Biochemist: The target is an acyl-CoA thioesterase from Alphaproteobacteria, with this sequence: MFTTCRTVRIEWGDCDPAGIVFYPRYFEMFDHSTVLLIEQALGMRKHKIYEHYGSGGWPSVETQAHFHLPIRFGDDVEIETAITTLGRSSFSLQHRLTLDGALAVEANETRVWVVRDPSRPYGLRAQAMPEDVVAHFSGR

The starting minibinder is: GRFPSADLDVYPLRDDGDPDVEIEVVLVPLEGDNYTAKVFRMRGNTVRLRSEPVSKEDIPDFLRSLR

A model of the two together, with the target as the first chain:
Amino acid sequence: MFTTCRTVRIEWGDCDPAGIVFYPRYFEMFDHSTVLLIEQALGMRKHKIYEHYGSGGWPSVETQAHFHLPIRFGDDVEIETAITTLGRSSFSLQHRLTLDGALAVEANETRVWVVRDPSRPYGLRAQAMPEDVVAHFSGR
Amino acid sequence: GRFPSADLDVYPLRDDGDPDVEIEVVLVPLEGDNYTAKVFRMRGNTVRLRSEPVSKEDIPDFLRSLR
């Protein structure tokens, strides 16, 4: 399974007036971690992935997050992101956000590999992941 | 990406079928008159996010459909 880790400094813009992270920001951090994981697994930047595979991206089906500890302005958190399952056109990931080794937020999400298809209402269609994408996501 | 600094057209709603669930919708601009609607459903310490595109003219009906 392919896995990444990164450190994120919590900035004032991530927080409510009390200096506690405003919860939608976590989902943005996780989405960014998913992009970085995919880029690292495939060895290319997002726009190059789009060009190389004819990809329309990897929209989220659902993300579920569980909150254990508050995170504050100025904290440095570690976000560990891992692929957990691989389907035909879908893949799932887990995010674990820790502060000083303590689990603060955990999330699970499912993404769908899509291609552009102008004939569809939103211009996107699910497609089986290319074999080399599956190999890279497996962490081979 | 961060959310825009004009920052969050947040639409608090109630789930008509379950009073313990709170709904918040964040509309993120796409291209033209389209948005990504980020629908957060919250119960206790758990938040579920589902996202879908919505056109500007469809937003009122979309918000009503979430209840």

How does it sit?

Structural biologist: Its fourth strand pairs with the target's strand, through backbone hydrogen bonds from binder N45, V47 and L49 to target F67, A65 and T63. Binder F40, V47 and L49 cover a helical patch formed by target Y23, P24 and F27, while binder R48 and R50 form salt bridges with target E62. All structures and outcomes here are computed predictions, untested by experiment.

Biochemist: If the binder carried N to Q at position 45 and V to E at 47, would it be predicted to bind more strongly?

Structural biologist: No, binding is predicted to weaken greatly, with no reliable pose. Binder V47 lies against target Y23, F27 and F67, and burying a charge among those rings is probably costly, though Q45 may contribute.

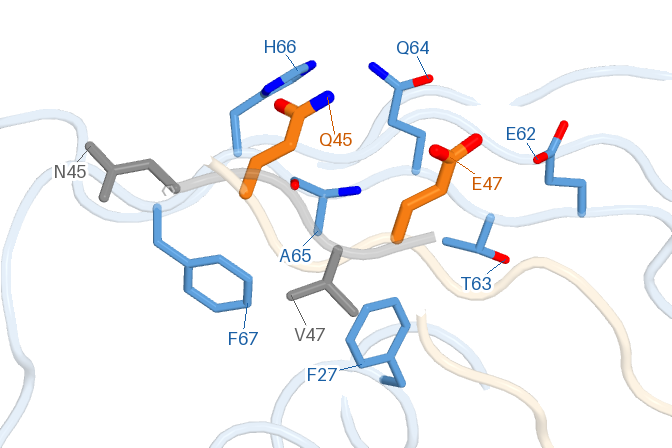
V to E at 47 and N to Q at 45, overlaid on the earlier pose near target F27 and F67, with old side chains gray, new ones orange and target residues blue. Throughout, dashed lines are the polar contacts of just the one model drawn; the text follows the consensus of the predictions, so the two can differ.

Biochemist: Would a variant with F to P at position 3, F to M at 40 and V to I at 47 be expected to bind less well than the template, our best design so far?

Structural biologist: Yes, much weaker binding is predicted. P3 loses the phenylalanine's hold on target P24, R25 and E28, and M40 keeps target Y23 but gives up P24 and F27. I47 retains its contacts, so the lost rings are likelier causes.

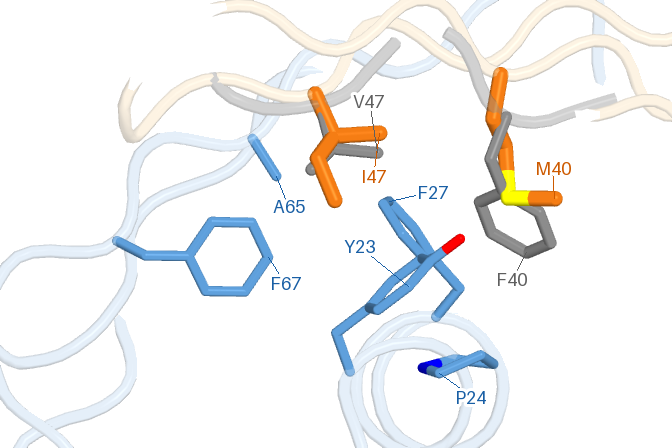
V to I at 47 and F to M at 40, with target Y23, P24 and F27.

Biochemist: Are D to W at position 7, F to L at 40 and L to Q at 49 deleterious?

Structural biologist: Yes, severely so in the prediction, which finds no dependable pose. Binder D7 has no steady contact, but F40 and L49 both cover target F27, which smaller or more polar replacements may shield poorly.

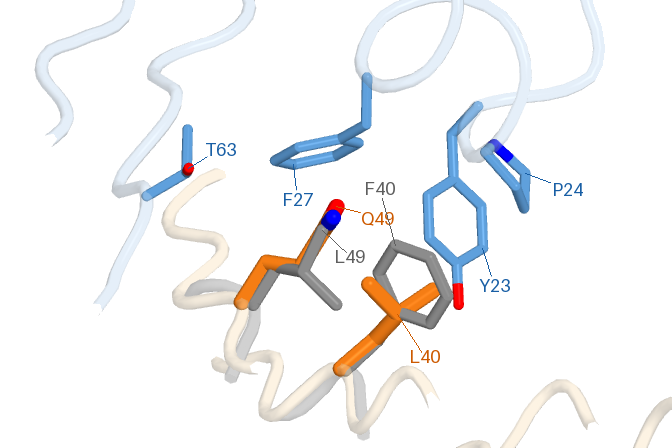
L to Q at 49 and F to L at 40, overlaid on the earlier pose near target P24 and F27.

Biochemist: Would P to T at position 12 and F to Y at 40 strengthen modelled binding?

Structural biologist: Yes, it is predicted to get stronger, and this becomes the template. Y40 keeps a ring against target Y23, P24 and F27, position 12 stays out of contact, and binder R2 leaves target E28. The contacts don't explain the gain.

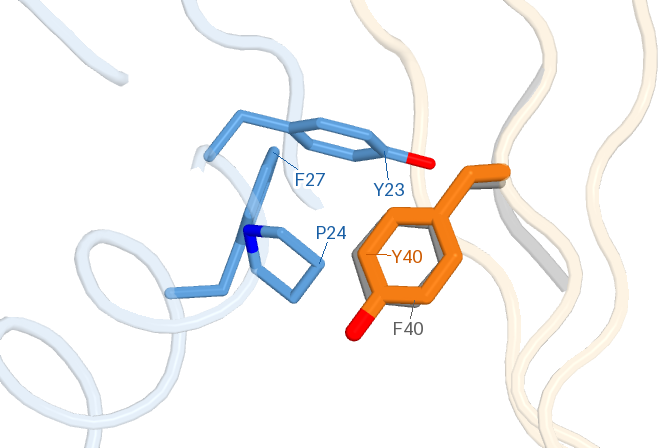
F to Y at 40, with target Y23, P24 and F27.

Biochemist: Is weaker binding predicted with E to D at position 24 and P to L at 53?

Structural biologist: No, comparable binding is expected, and the template stays. The shorter D24 loses packing against target Y23 but still hydrogen-bonds to it, and L53 takes over the proline's contact with target Y122.

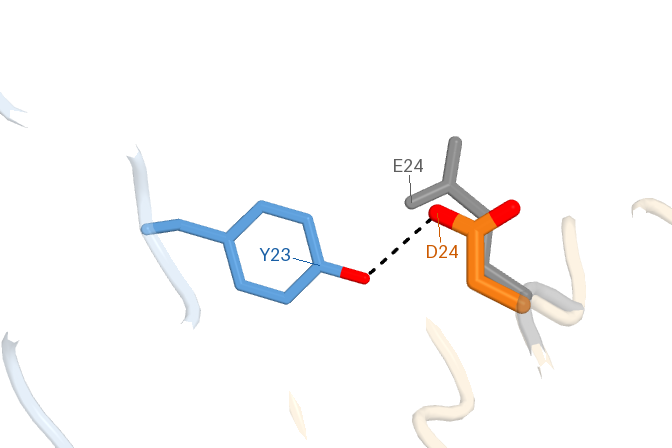
E to D at 24, with target Y23.

Biochemist: Are N to M at position 45 and L to E at 49 harmful?

Structural biologist: Yes, they are predicted to be. Both backbone bonds survive, but M45 trades a side-chain hydrogen bond to the backbone of target F67 for packing. E49 sets a charge against target F27, probably a poor substitute for leucine.

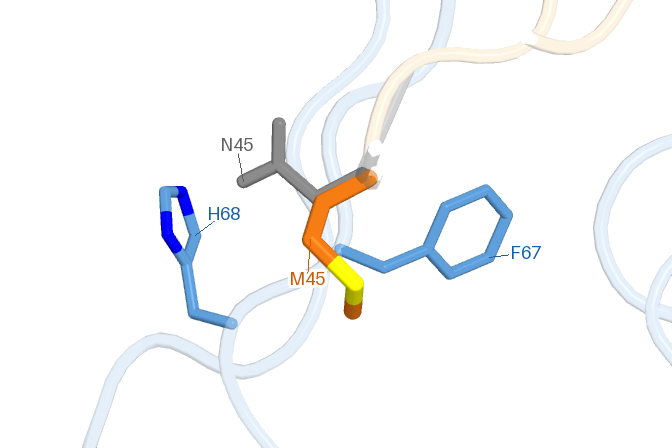
N to M at 45, with target F67 and H68.

Biochemist: With R to W at position 2 and R to K at 48, would predicted binding get stronger?

Structural biologist: No, modelled binding falls sharply, leaving no trustworthy pose. Binder R2 has no steady contact in the template, whereas R48 engages target E62 and Q64. Lysine keeps the charge but may not bridge both, although W2 could also be responsible.

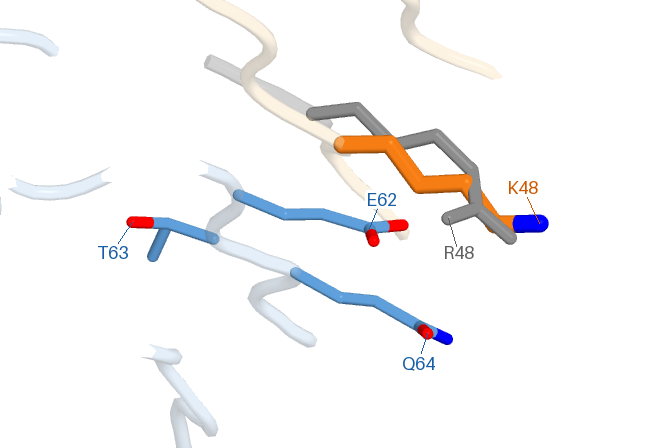
R to K at 48, with target E62, T63 and Q64.

Biochemist: Would one anticipate a loss from R to Y at position 2, E to R at 24 and L to E at 49?

Structural biologist: Yes, a large one is predicted. Y2 finds no steady partner, R24 loses the hydrogen bond to target Y23, and E49 again meets target F27. Both of those last two plausibly hurt.

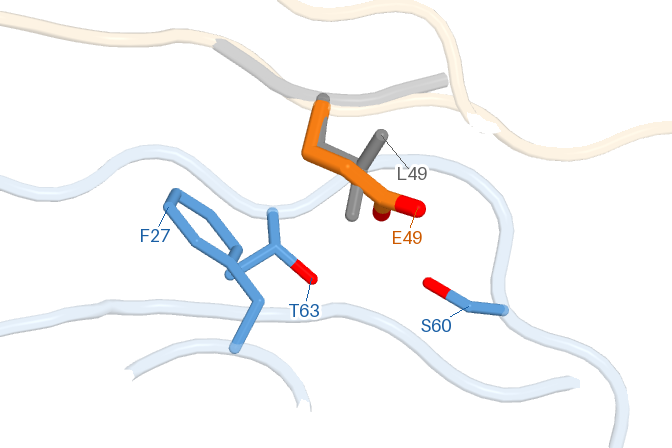
L to E at 49, with target F27, S60 and T63.

Biochemist: Are T to N at position 46 and L to F at 49 deleterious?

Structural biologist: Yes, according to the prediction. N46 holds target H66 but releases Q64. F49 adds packing against target T63 while keeping F27, and binder R50 loses its salt bridge to target E62. The losses may outweigh the addition.

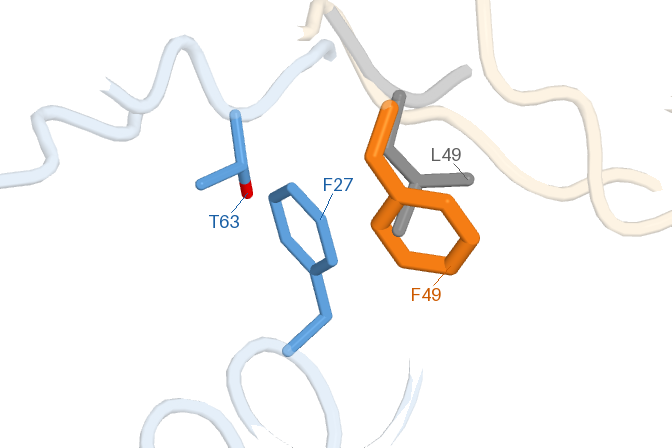
L to F at 49, with target F27 and T63.

Biochemist: If it carried E to D at position 24, V to R at 47 and R to Y at 48, would computed binding improve?

Structural biologist: No, it is predicted to weaken drastically, with no credible pose. D24 was tolerated earlier, so suspicion falls on R47, another charge facing the target's aromatic rings, and Y48, which cannot form a salt bridge with target E62.

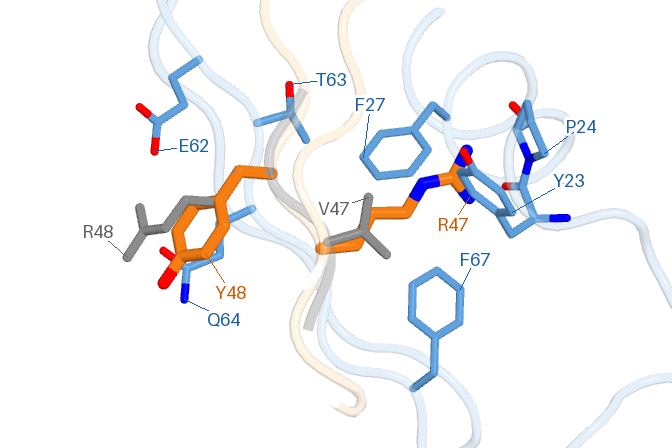
V to R at 47 and R to Y at 48, overlaid on the earlier pose near target F27, E62 and F67.

Biochemist: Would a variant with L to P at position 8, E to R at 22 and V to I at 47 be expected to bind less well?

Structural biologist: No, better binding is expected, and all three join the template. Binder positions 8 and 22 make no steady contact before or after. I47 meets the same target Y23, F27 and F67, and its extra carbon may fill that space better, but no round isolates it.

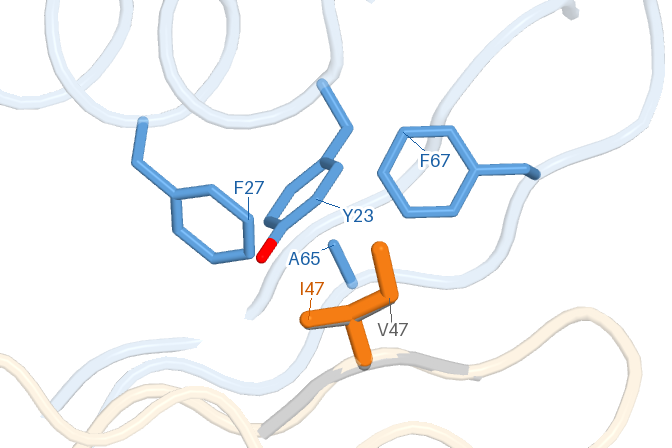
V to I at 47, with target Y23, F27, A65 and F67.

Biochemist: Are F to A at position 3, E to I at 24 and R to A at 48 detrimental?

Structural biologist: Yes, the predicted damage is large. A3 loses target F22 and P24, I24 loses target Y23, and A48 leaves target E62, only grazing T63 and Q64. These contacts vanish together, so their shares are unknown.

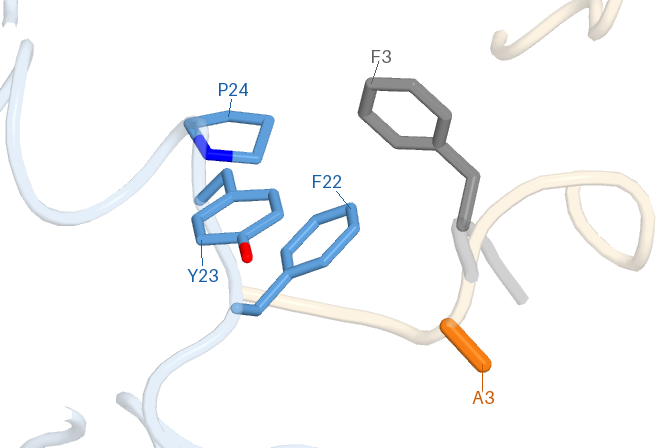
F to A at 3, with target F22, Y23 and P24.

Biochemist: Would R to Y at position 2, N to H at 45 and V to S at 54 be predicted to tighten binding?

Structural biologist: No, computed binding is far weaker, and the binder shifts. H45 keeps the backbone bond to target F67, while Y2 and S54 lose only glancing contacts with target F22 and Y122. That hardly explains so large a drop.

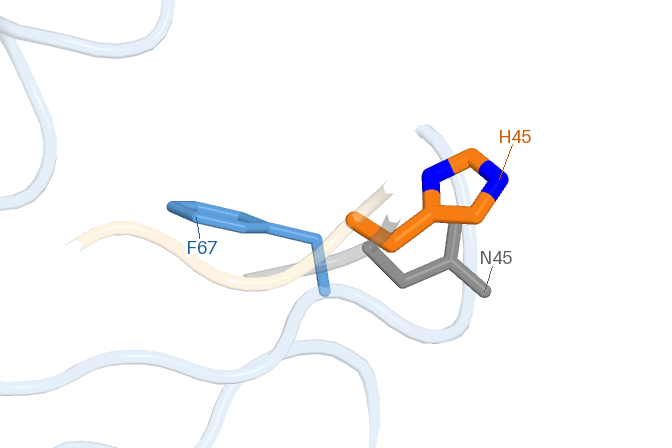
N to H at 45, with target F67.

Biochemist: Is poorer binding expected from R to Y at position 2, E to W at 24 and N to S at 34?

Structural biologist: Yes, that is the prediction. Y2 now engages target D16, F22 and Y23. However, W24 and binder Y40 lose target Y23, S34 loses target Y122, and binder F3 leaves target F22, which apparently costs more.

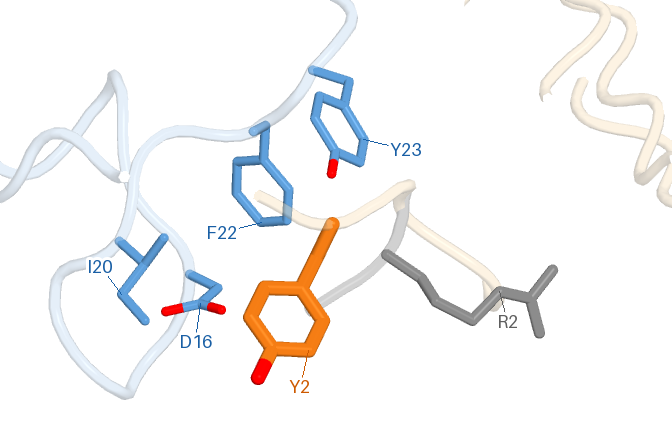
R to Y at 2, with the old binder overlaid on the new pose near target D16, F22 and Y23.

Biochemist: Are R to S at position 2 and L to F at 49 deleterious?

Structural biologist: No, they are predicted to be neutral, so the template stands. S2 gives up little, F49 adds target T63, and binder R48 gains target Q64, while binder F3 and R50 lose packing. Phenylalanine can evidently fit at 49, which hints that N46 contributed to the earlier decline.

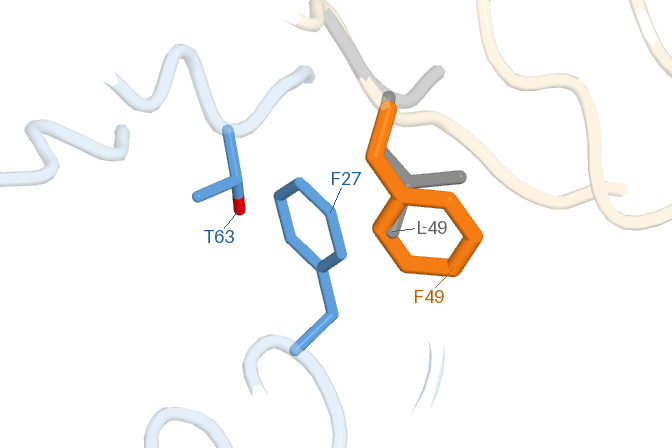
L to F at 49, with target F27 and T63.

Biochemist: With I to L at position 47, R to Y at 48 and L to G at 49, would modelled binding strengthen?

Structural biologist: No, it is predicted to weaken greatly. L47 still meets target Y23, F27 and F67, and Y48 hydrogen-bonds to target E62, but G49 has no side chain to cover target F27, a likely cost. Binder F3 and Y40 also leave target P24, and new contacts from binder V10 and E24 do not appear to compensate.

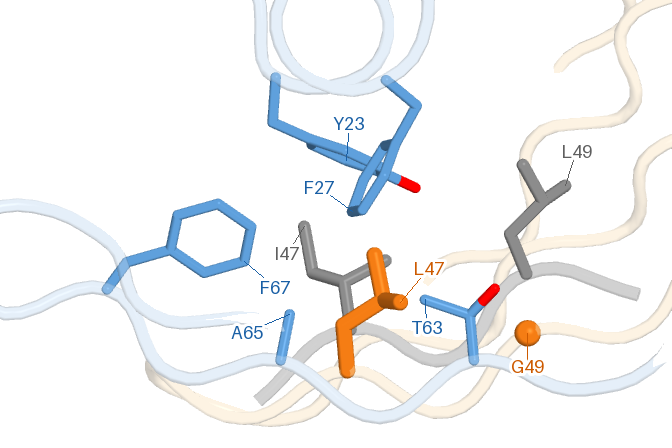
I to L at 47 and L to G at 49, with target Y23, F27 and F67.

Biochemist: Should E to D at position 24 and P to F at 53 be expected to weaken binding?

Structural biologist: No, comparable binding is predicted, and neither is kept. D24 again preserves the hydrogen bond to target Y23 without the packing, and F53 rests on target Y122 as proline does.

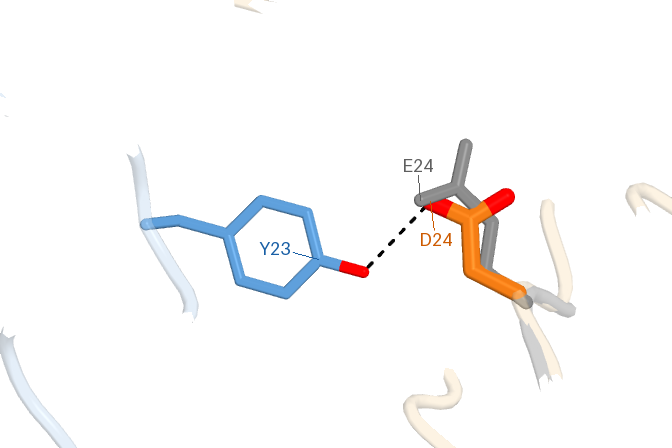
E to D at 24, with target Y23.

Biochemist: Which design comes out best?

Structural biologist: The one combining P8, T12, R22, Y40 and I47, which has a confidently modelled interface and is predicted to bind far better than the start: GRFPSADPDVYTLRDDGDPDVRIEVVLVPLEGDNYTAKVYRMRGNTIRLRSEPVSKEDIPDFLRSLR

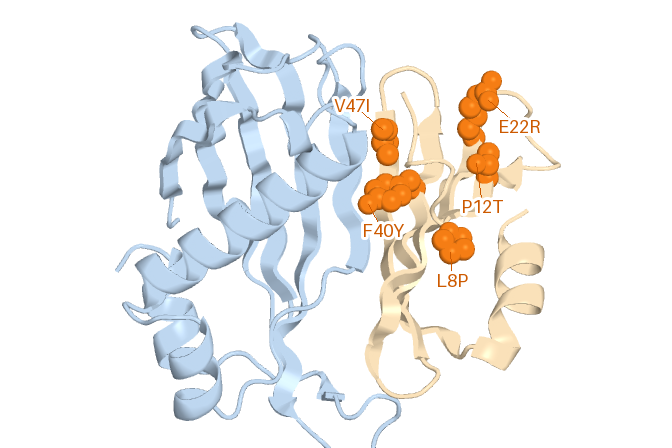
The final complex, with the target pale blue, the binder pale orange and the substituted side chains as orange spheres.

Biochemist: What does this target want from a binder?

Structural biologist: The predictions favor a strand paired with target T63, A65 and F67, with hydrophobic side chains facing the target's aromatic patch: isoleucine or valine at binder position 47, leucine or possibly phenylalanine at 49, and an aromatic ring at 40. They also favor an acid at 24 for target Y23, arginines at 48 and 50 beside target E62, and keeping binder F3, N45 and T46. Position 53 accepts several nonpolar side chains against target Y122.

They disfavor charge at 47 or 49, shrinking 40 or 49, and losing the hydrogen bond from 24. Since the substitutions all come in groups, these preferences remain inferences.